# Antibody contacts on an ArsR family regulator

The target is an ArsR family transcriptional regulator from Pseudomonadota. The site spans its β-strands, the adjoining loops and part of a helix.

Target sequence: MAVLTENIDLAALHKSASEACSVLKVLANTDRLLLLCQMSQNEYSVRGLEELTGIKQPTLSQQLTVLRNMEMVSTRREGKQIFYRIVSMEALAIMKVLYELYCKDGKGSKGYENDN

The binder is an antibody Fv, with heavy (HC) and light (LC) chains each numbered sequentially.

Starting design: VH: QVQLVQSGAEVKKPGSSVKVSCKASGGEFGNIDIGWVRQAPGQGLEWVGSVEPDEGKTNYARKFQGRVTITADKSSNIAYMELTSLRFEDTAVYYCARQLIWERPRRRGLLSVDLDVWGQGTTVTVSS VL: QSALTQPPSASGSPGQSVTISCTGTYNDIGRYKVYSWYQQHAGKVPKLMIFENFLLASGVPDRFSGSKSGNTASLTVSGLQAEDEADYYCSSYDNSLKTLVFGGGTKLTVL

No assay stands behind this work, and all structures and effects on binding are a model's predictions. Each design is compared with the working design, the best so far, and its edits carry forward only if it ranks better.

## CDR-H3 and CDR-L2 across the strands and helix

Design 1 changes HC aspartate 114 to alanine and LC phenylalanine 54 to methionine. It ranks far worse. In the starting design, HC Asp114 in CDR-H3 forms a salt bridge with target Arg85, while LC Phe54 in CDR-L2 rests against target Met89 and Leu92. The variant cannot be placed reliably. Losing the charge pair is a plausible cause, though either edit could contribute.

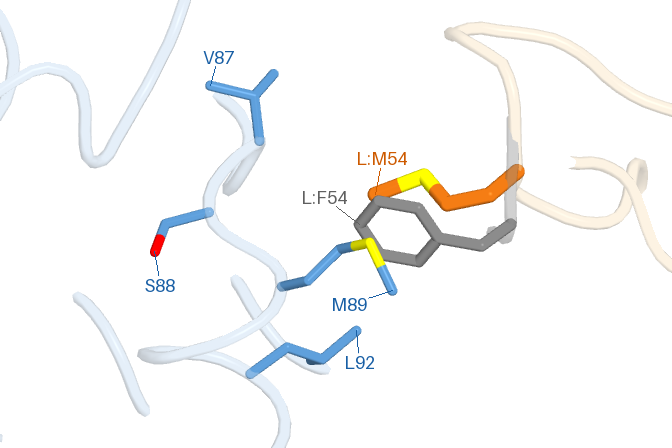
LC phenylalanine 54 (gray) to methionine (orange), with target Val87, Ser88, Met89 and Leu92 in blue. Only one of the repeated predictions is pictured each time, with dashes for its possible hydrogen bonds; the text goes by what most predictions agree on, which may be fewer bonds.

Design 2, HC proline 105 to leucine with HC aspartate 114 to tryptophan, is expected to hurt badly. It removes a rigid CDR-H3 residue lying against target Arg68 and again takes an acidic partner from target Arg85. No dependable pose emerges to separate these effects.

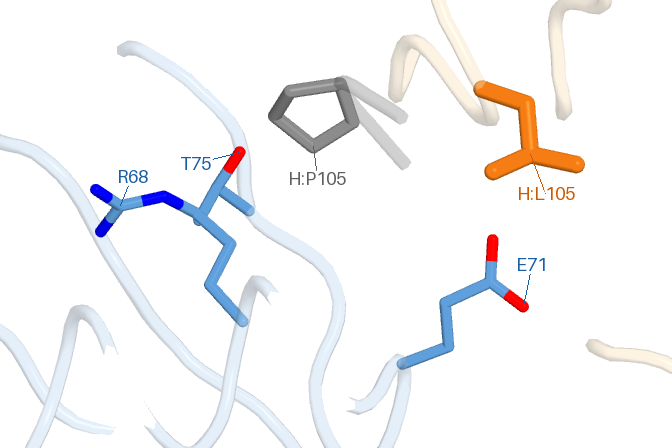
HC proline 105 to leucine, overlaid on the earlier pose beside target Arg68, Glu71 and Thr75.

Design 3 combines HC tryptophan 102 to glutamine with LC phenylalanine 54 to methionine, and is predicted to destabilize the complex greatly. HC Trp102 covers target Glu43, Ser74 to Arg76, and Phe83 to Arg85. Glutamine probably cannot replace that broad, flat surface, but the new pose is uncertain and the LC edit may also matter.

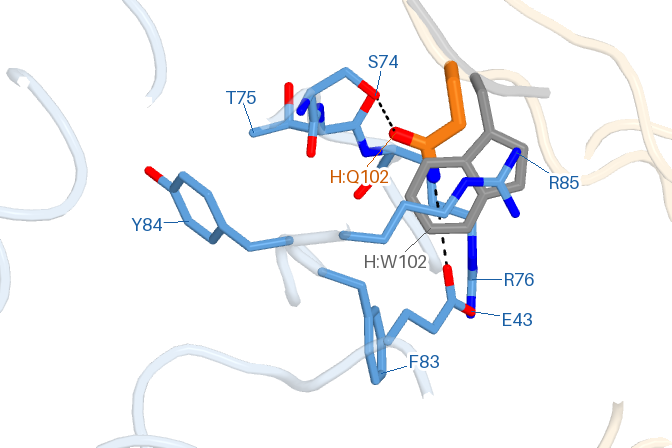
HC tryptophan 102 to glutamine, with target Thr75, Arg76, Phe83 and Arg85.

Design 4 changes HC isoleucine 101 to phenylalanine and HC aspartate 114 to glutamate. It ranks better and becomes the working design. Either residue at HC 101 only grazes target Thr75 and Arg76. HC Glu114 keeps the bridge to target Arg85, perhaps more comfortably given its longer reach, though neither edit is tested alone. Elsewhere, HC Arg104 pairs with target Glu71, LC Leu55 meets target Val87, and HC Arg98 approaches the similarly charged target Arg76.

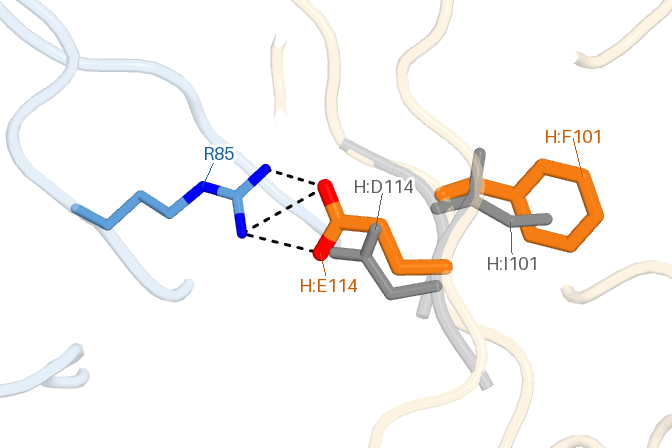
HC isoleucine 101 to phenylalanine and aspartate 114 to glutamate, with target Arg85.

Design 5 takes HC phenylalanine 29 to histidine and LC leucine 55 to phenylalanine. The pair is expected to help, and both edits carry forward. HC 29, in CDR-H1, makes no lasting target contact before or after. The ring at LC 55 extends contact from target Val87 and Met89 to Ser88 and Leu92, and HC Arg98 gains a salt bridge with target Glu78. Wider coverage of the nonpolar patch is one possible explanation.

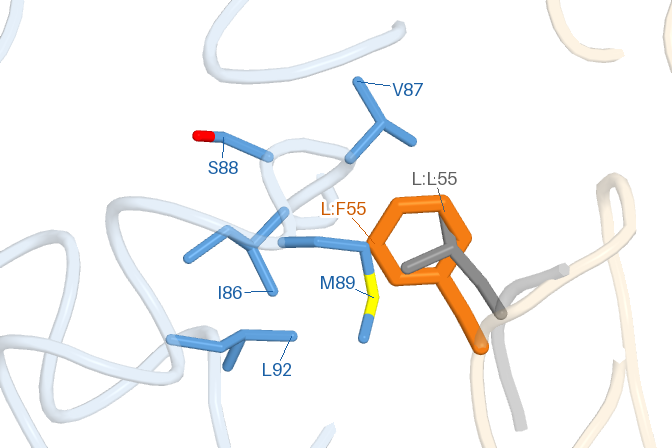
LC leucine 55 to phenylalanine, with target Val87, Ser88, Met89 and Leu92.

## The strand face and its charged neighbours

Design 6 changes HC tryptophan 102 to tyrosine and LC phenylalanine 55 back to leucine, and ranks far worse. HC Tyr102 hydrogen-bonds to target Glu43 and Arg76 but gives up Ser74, Phe83 and Tyr84. LC Leu55 reaches only target Val87. Links from HC Glu28 to target Gln81 and HC Arg98 to target Glu78 also disappear. New contacts, HC Arg107 with target Glu71 and LC Glu52 with target Val87, apparently do not compensate.

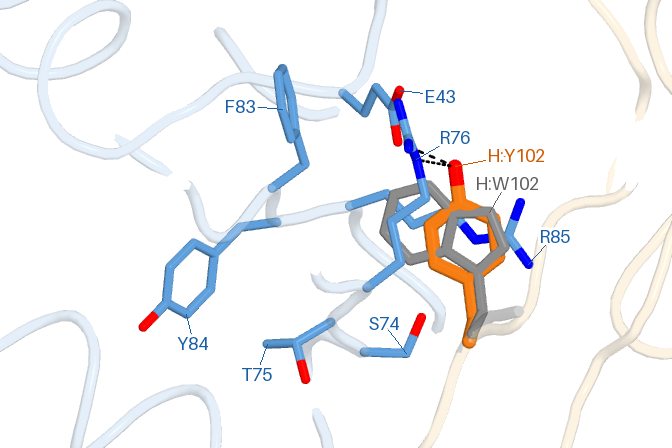
HC tryptophan 102 to tyrosine, with target Glu43, Arg76, Phe83 and Tyr84.

Design 7 pairs HC asparagine 31 to valine with HC tryptophan 102 to glutamine. This is predicted to destabilize the complex severely. HC Asn31 in CDR-H1 lies against target Gly79, but the variant's placement is unresolved. The edit shared with design 3 suggests that losing the indole ring is costly.

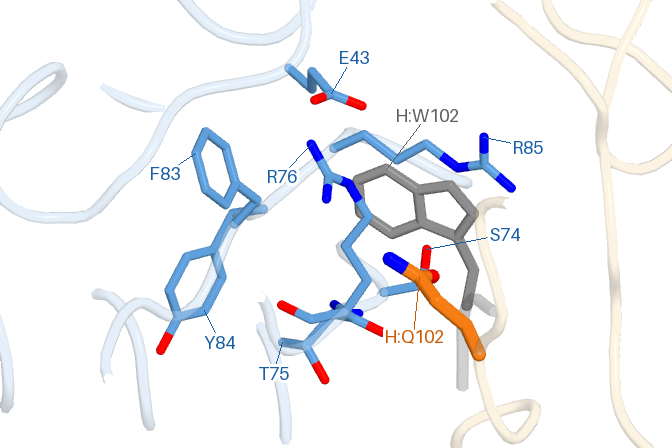
HC tryptophan 102 to glutamine, overlaid on the earlier pose near target Thr75, Arg76 and Arg85.

Design 8, HC tryptophan 102 to tyrosine plus HC glutamate 103 to aspartate, is expected to hurt. HC 103 keeps its hydrogen bond to target Thr75, which uses only backbone atoms. HC Tyr102 again trades packing for hydrogen bonds to target Glu43 and Arg76, suggesting that coverage matters more here than added polar contacts.

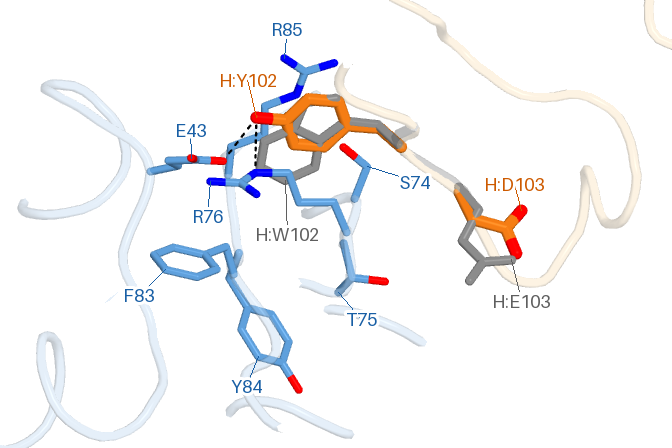
HC tryptophan 102 to tyrosine and glutamate 103 to aspartate, with target Glu43, Thr75 and Arg76.

Design 9 changes LC phenylalanine 51 to tyrosine and LC glutamate 52 to lysine. It ranks much worse. Framework position LC 51 switches from packing against target Arg85 to hydrogen-bonding with it. LC 52 loses its salt bridge to that arginine, bonding instead to target Ser74 and the Ile86 backbone. The pose shifts, pairing LC Arg31 with target Glu90 and parting HC Arg98 from target Glu78. Charge reversal beside the arginine may drive the move.

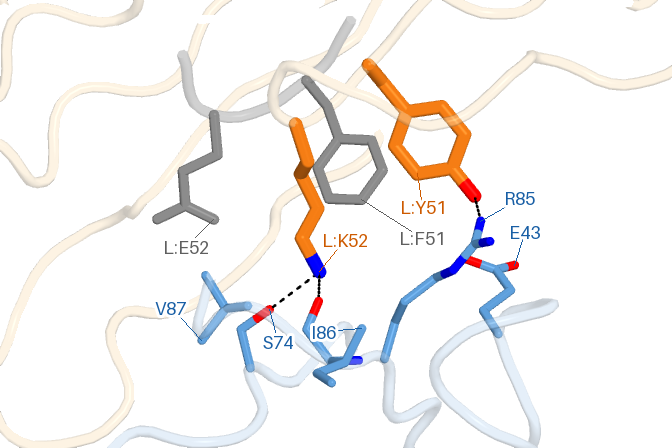
LC phenylalanine 51 to tyrosine and glutamate 52 to lysine, with target Ser74, Arg85 and Ile86.

In design 10, HC arginine 98 to glycine and HC tryptophan 102 to tyrosine are together expected to hurt greatly. No reliable pose is found. Glycine cannot bridge to target Glu78 and may loosen the base of CDR-H3, perhaps compounding the smaller ring's reduced coverage.

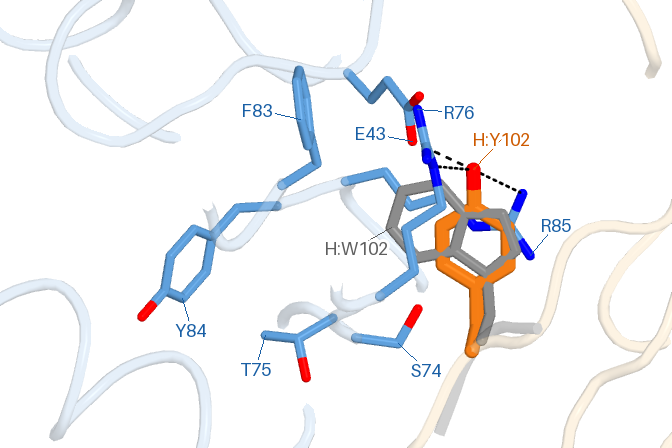
HC tryptophan 102 to tyrosine, with target Ser74, Arg76, Phe83 and Arg85.

Design 11 changes HC arginine 98 to leucine and LC phenylalanine 54 to leucine, and ranks worse. HC Leu98 avoids the like charge of target Arg76, but loses the Glu78 bridge and finds no steady contact. LC Leu54 still touches target Met89. The cost could lie in the missing bridge or the smaller LC side chain.

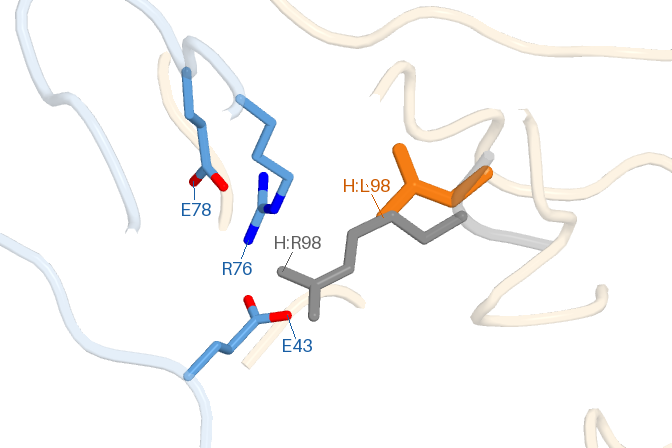
HC arginine 98 to leucine, with target Glu43, Arg76 and Glu78.

## The nonpolar patch and the length of CDR-H3

Design 12 introduces HC arginine 104 to methionine and LC phenylalanine 55 to tryptophan. It is predicted to destabilize the complex sharply. HC Arg104 lies against target Val87 and hydrogen-bonds to its backbone, whereas methionine does neither. LC Trp55 retains target Val87, Met89 and Leu92 but loses Ser88, so the extra bulk reaches nothing new.

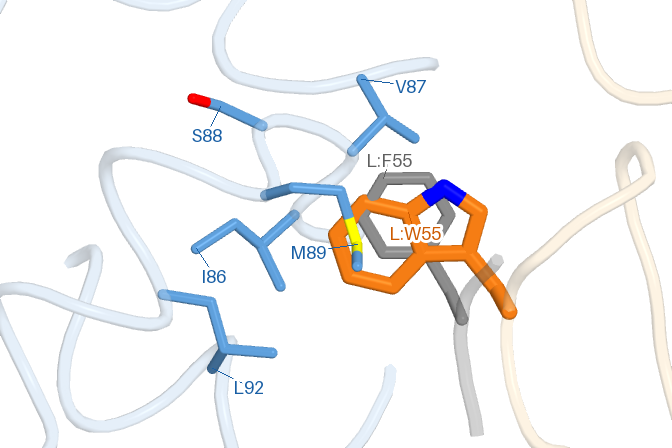
LC phenylalanine 55 to tryptophan, with target Val87, Ser88, Met89 and Leu92.

Design 13, HC leucine 100 to aspartate with HC tryptophan 102 to methionine, ranks far worse. An acid might seem suited to replacing a leucine beside target Arg76, but the antibody adopts a different pose. HC Asp100 pairs with target Lys25, and HC Met102 settles against target Ser22, Lys25, Val26 and Met70. The original residues may help hold the loop on the strands.

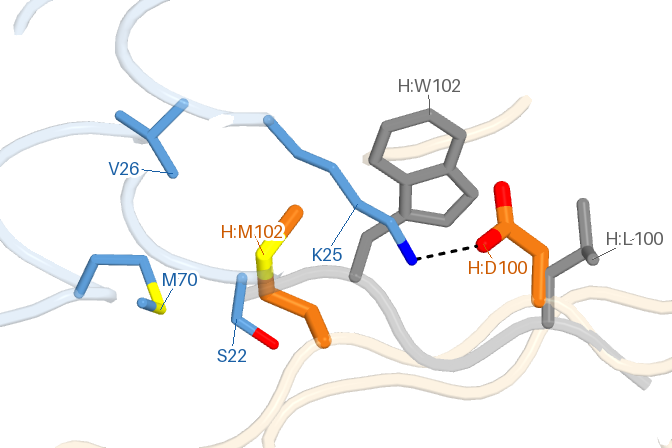
HC leucine 100 to aspartate and tryptophan 102 to methionine, with the old binder overlaid on the new pose near target Ser22, Lys25, Val26 and Met70.

Design 14 changes HC proline 105 to asparagine and LC phenylalanine 55 to isoleucine. It is predicted to stabilize the complex and becomes the working design. HC 105 exchanges contact with target Arg68 for packing and a hydrogen bond at target Glu71, which also gains a salt bridge from HC Arg108. LC Ile55 keeps only target Val87 and Leu92, and LC Glu52 joins it against that valine. The HC links to target Gln81 and Glu78 are lost. The polar network around target Glu71 may outweigh these losses, although the edits are not separated.

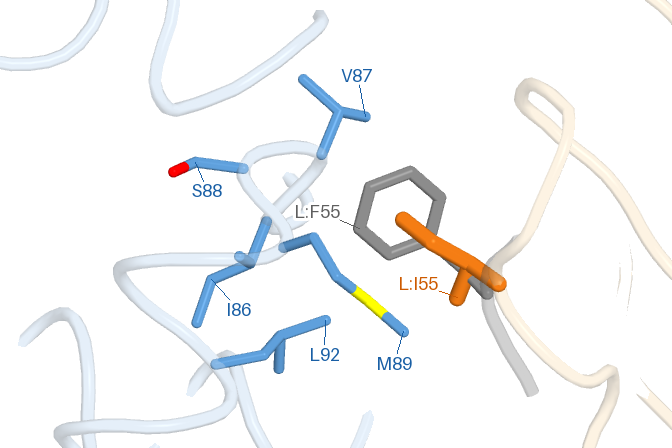
LC phenylalanine 55 to isoleucine, with target Val87, Ser88, Met89 and Leu92.

Design 15 takes HC glutamate 114 to leucine and LC phenylalanine 54 to arginine, which is expected to hurt severely. The edits remove an acid from beside target Arg85 and put a charge where a ring meets target Met89. Both look chemically unfavorable, but the pose is too uncertain to assign blame.

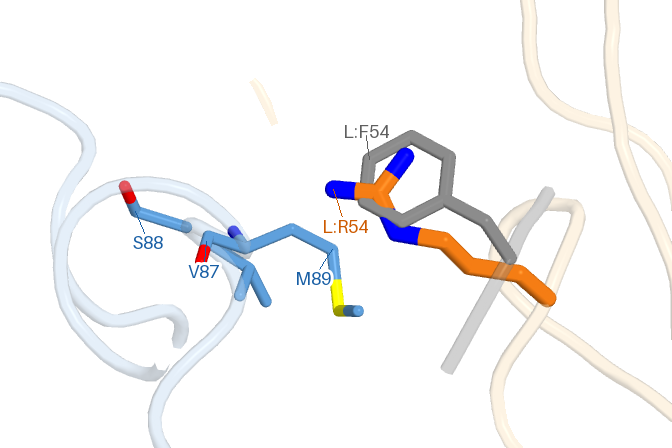
LC phenylalanine 54 to arginine, with target Val87, Ser88 and Met89.

Design 16 changes HC tryptophan 102 to leucine and LC phenylalanine 51 to tryptophan. It ranks far worse and has no trustworthy placement. Leucine is probably too small to span the strands, and the larger LC ring may crowd target Arg85.

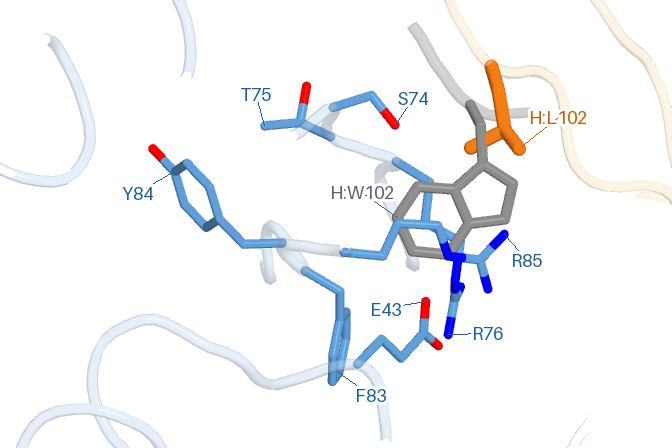
HC tryptophan 102 to leucine, with target Thr75, Arg76, Phe83 and Arg85.

## The whole interface

Design 14 is the best overall and ranks far better than the start. It carries HC His29, Phe101, Asn105 and Glu114, with LC Ile55, and its interface is predicted with confidence.

Final design: VH: QVQLVQSGAEVKKPGSSVKVSCKASGGEHGNIDIGWVRQAPGQGLEWVGSVEPDEGKTNYARKFQGRVTITADKSSNIAYMELTSLRFEDTAVYYCARQLFWERNRRRGLLSVELDVWGQGTTVTVSS VL: QSALTQPPSASGSPGQSVTISCTGTYNDIGRYKVYSWYQQHAGKVPKLMIFENFILASGVPDRFSGSKSGNTASLTVSGLQAEDEADYYCSSYDNSLKTLVFGGGTKLTVL

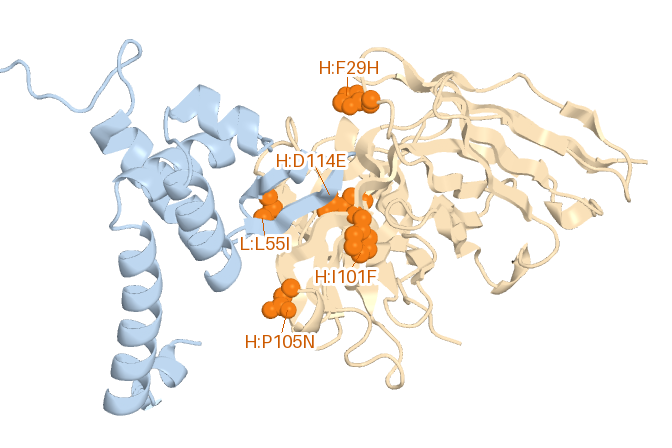
The final complex, with the target pale blue, the binder pale orange and side chains that differ from the start as orange spheres.

Because the edits come in pairs, preferences at single positions remain inferences. The predictions favor tryptophan at HC 102 across the strands, and acids at HC 114 and LC 52 around target Arg85, supported by LC Phe51. They also favor hydrogen-bond donors and positive charges near target Glu71, supplied by HC Arg104, Asn105 and Arg108. The patch at target Val87, Met89 and Leu92 suits nonpolar side chains: phenylalanine at LC 54, and isoleucine or phenylalanine at LC 55. The predictions argue against shrinking HC 102, neutralizing or reversing those acids, removing the arginines at HC 98 and 104, or adding charge or excess bulk on the nonpolar patch.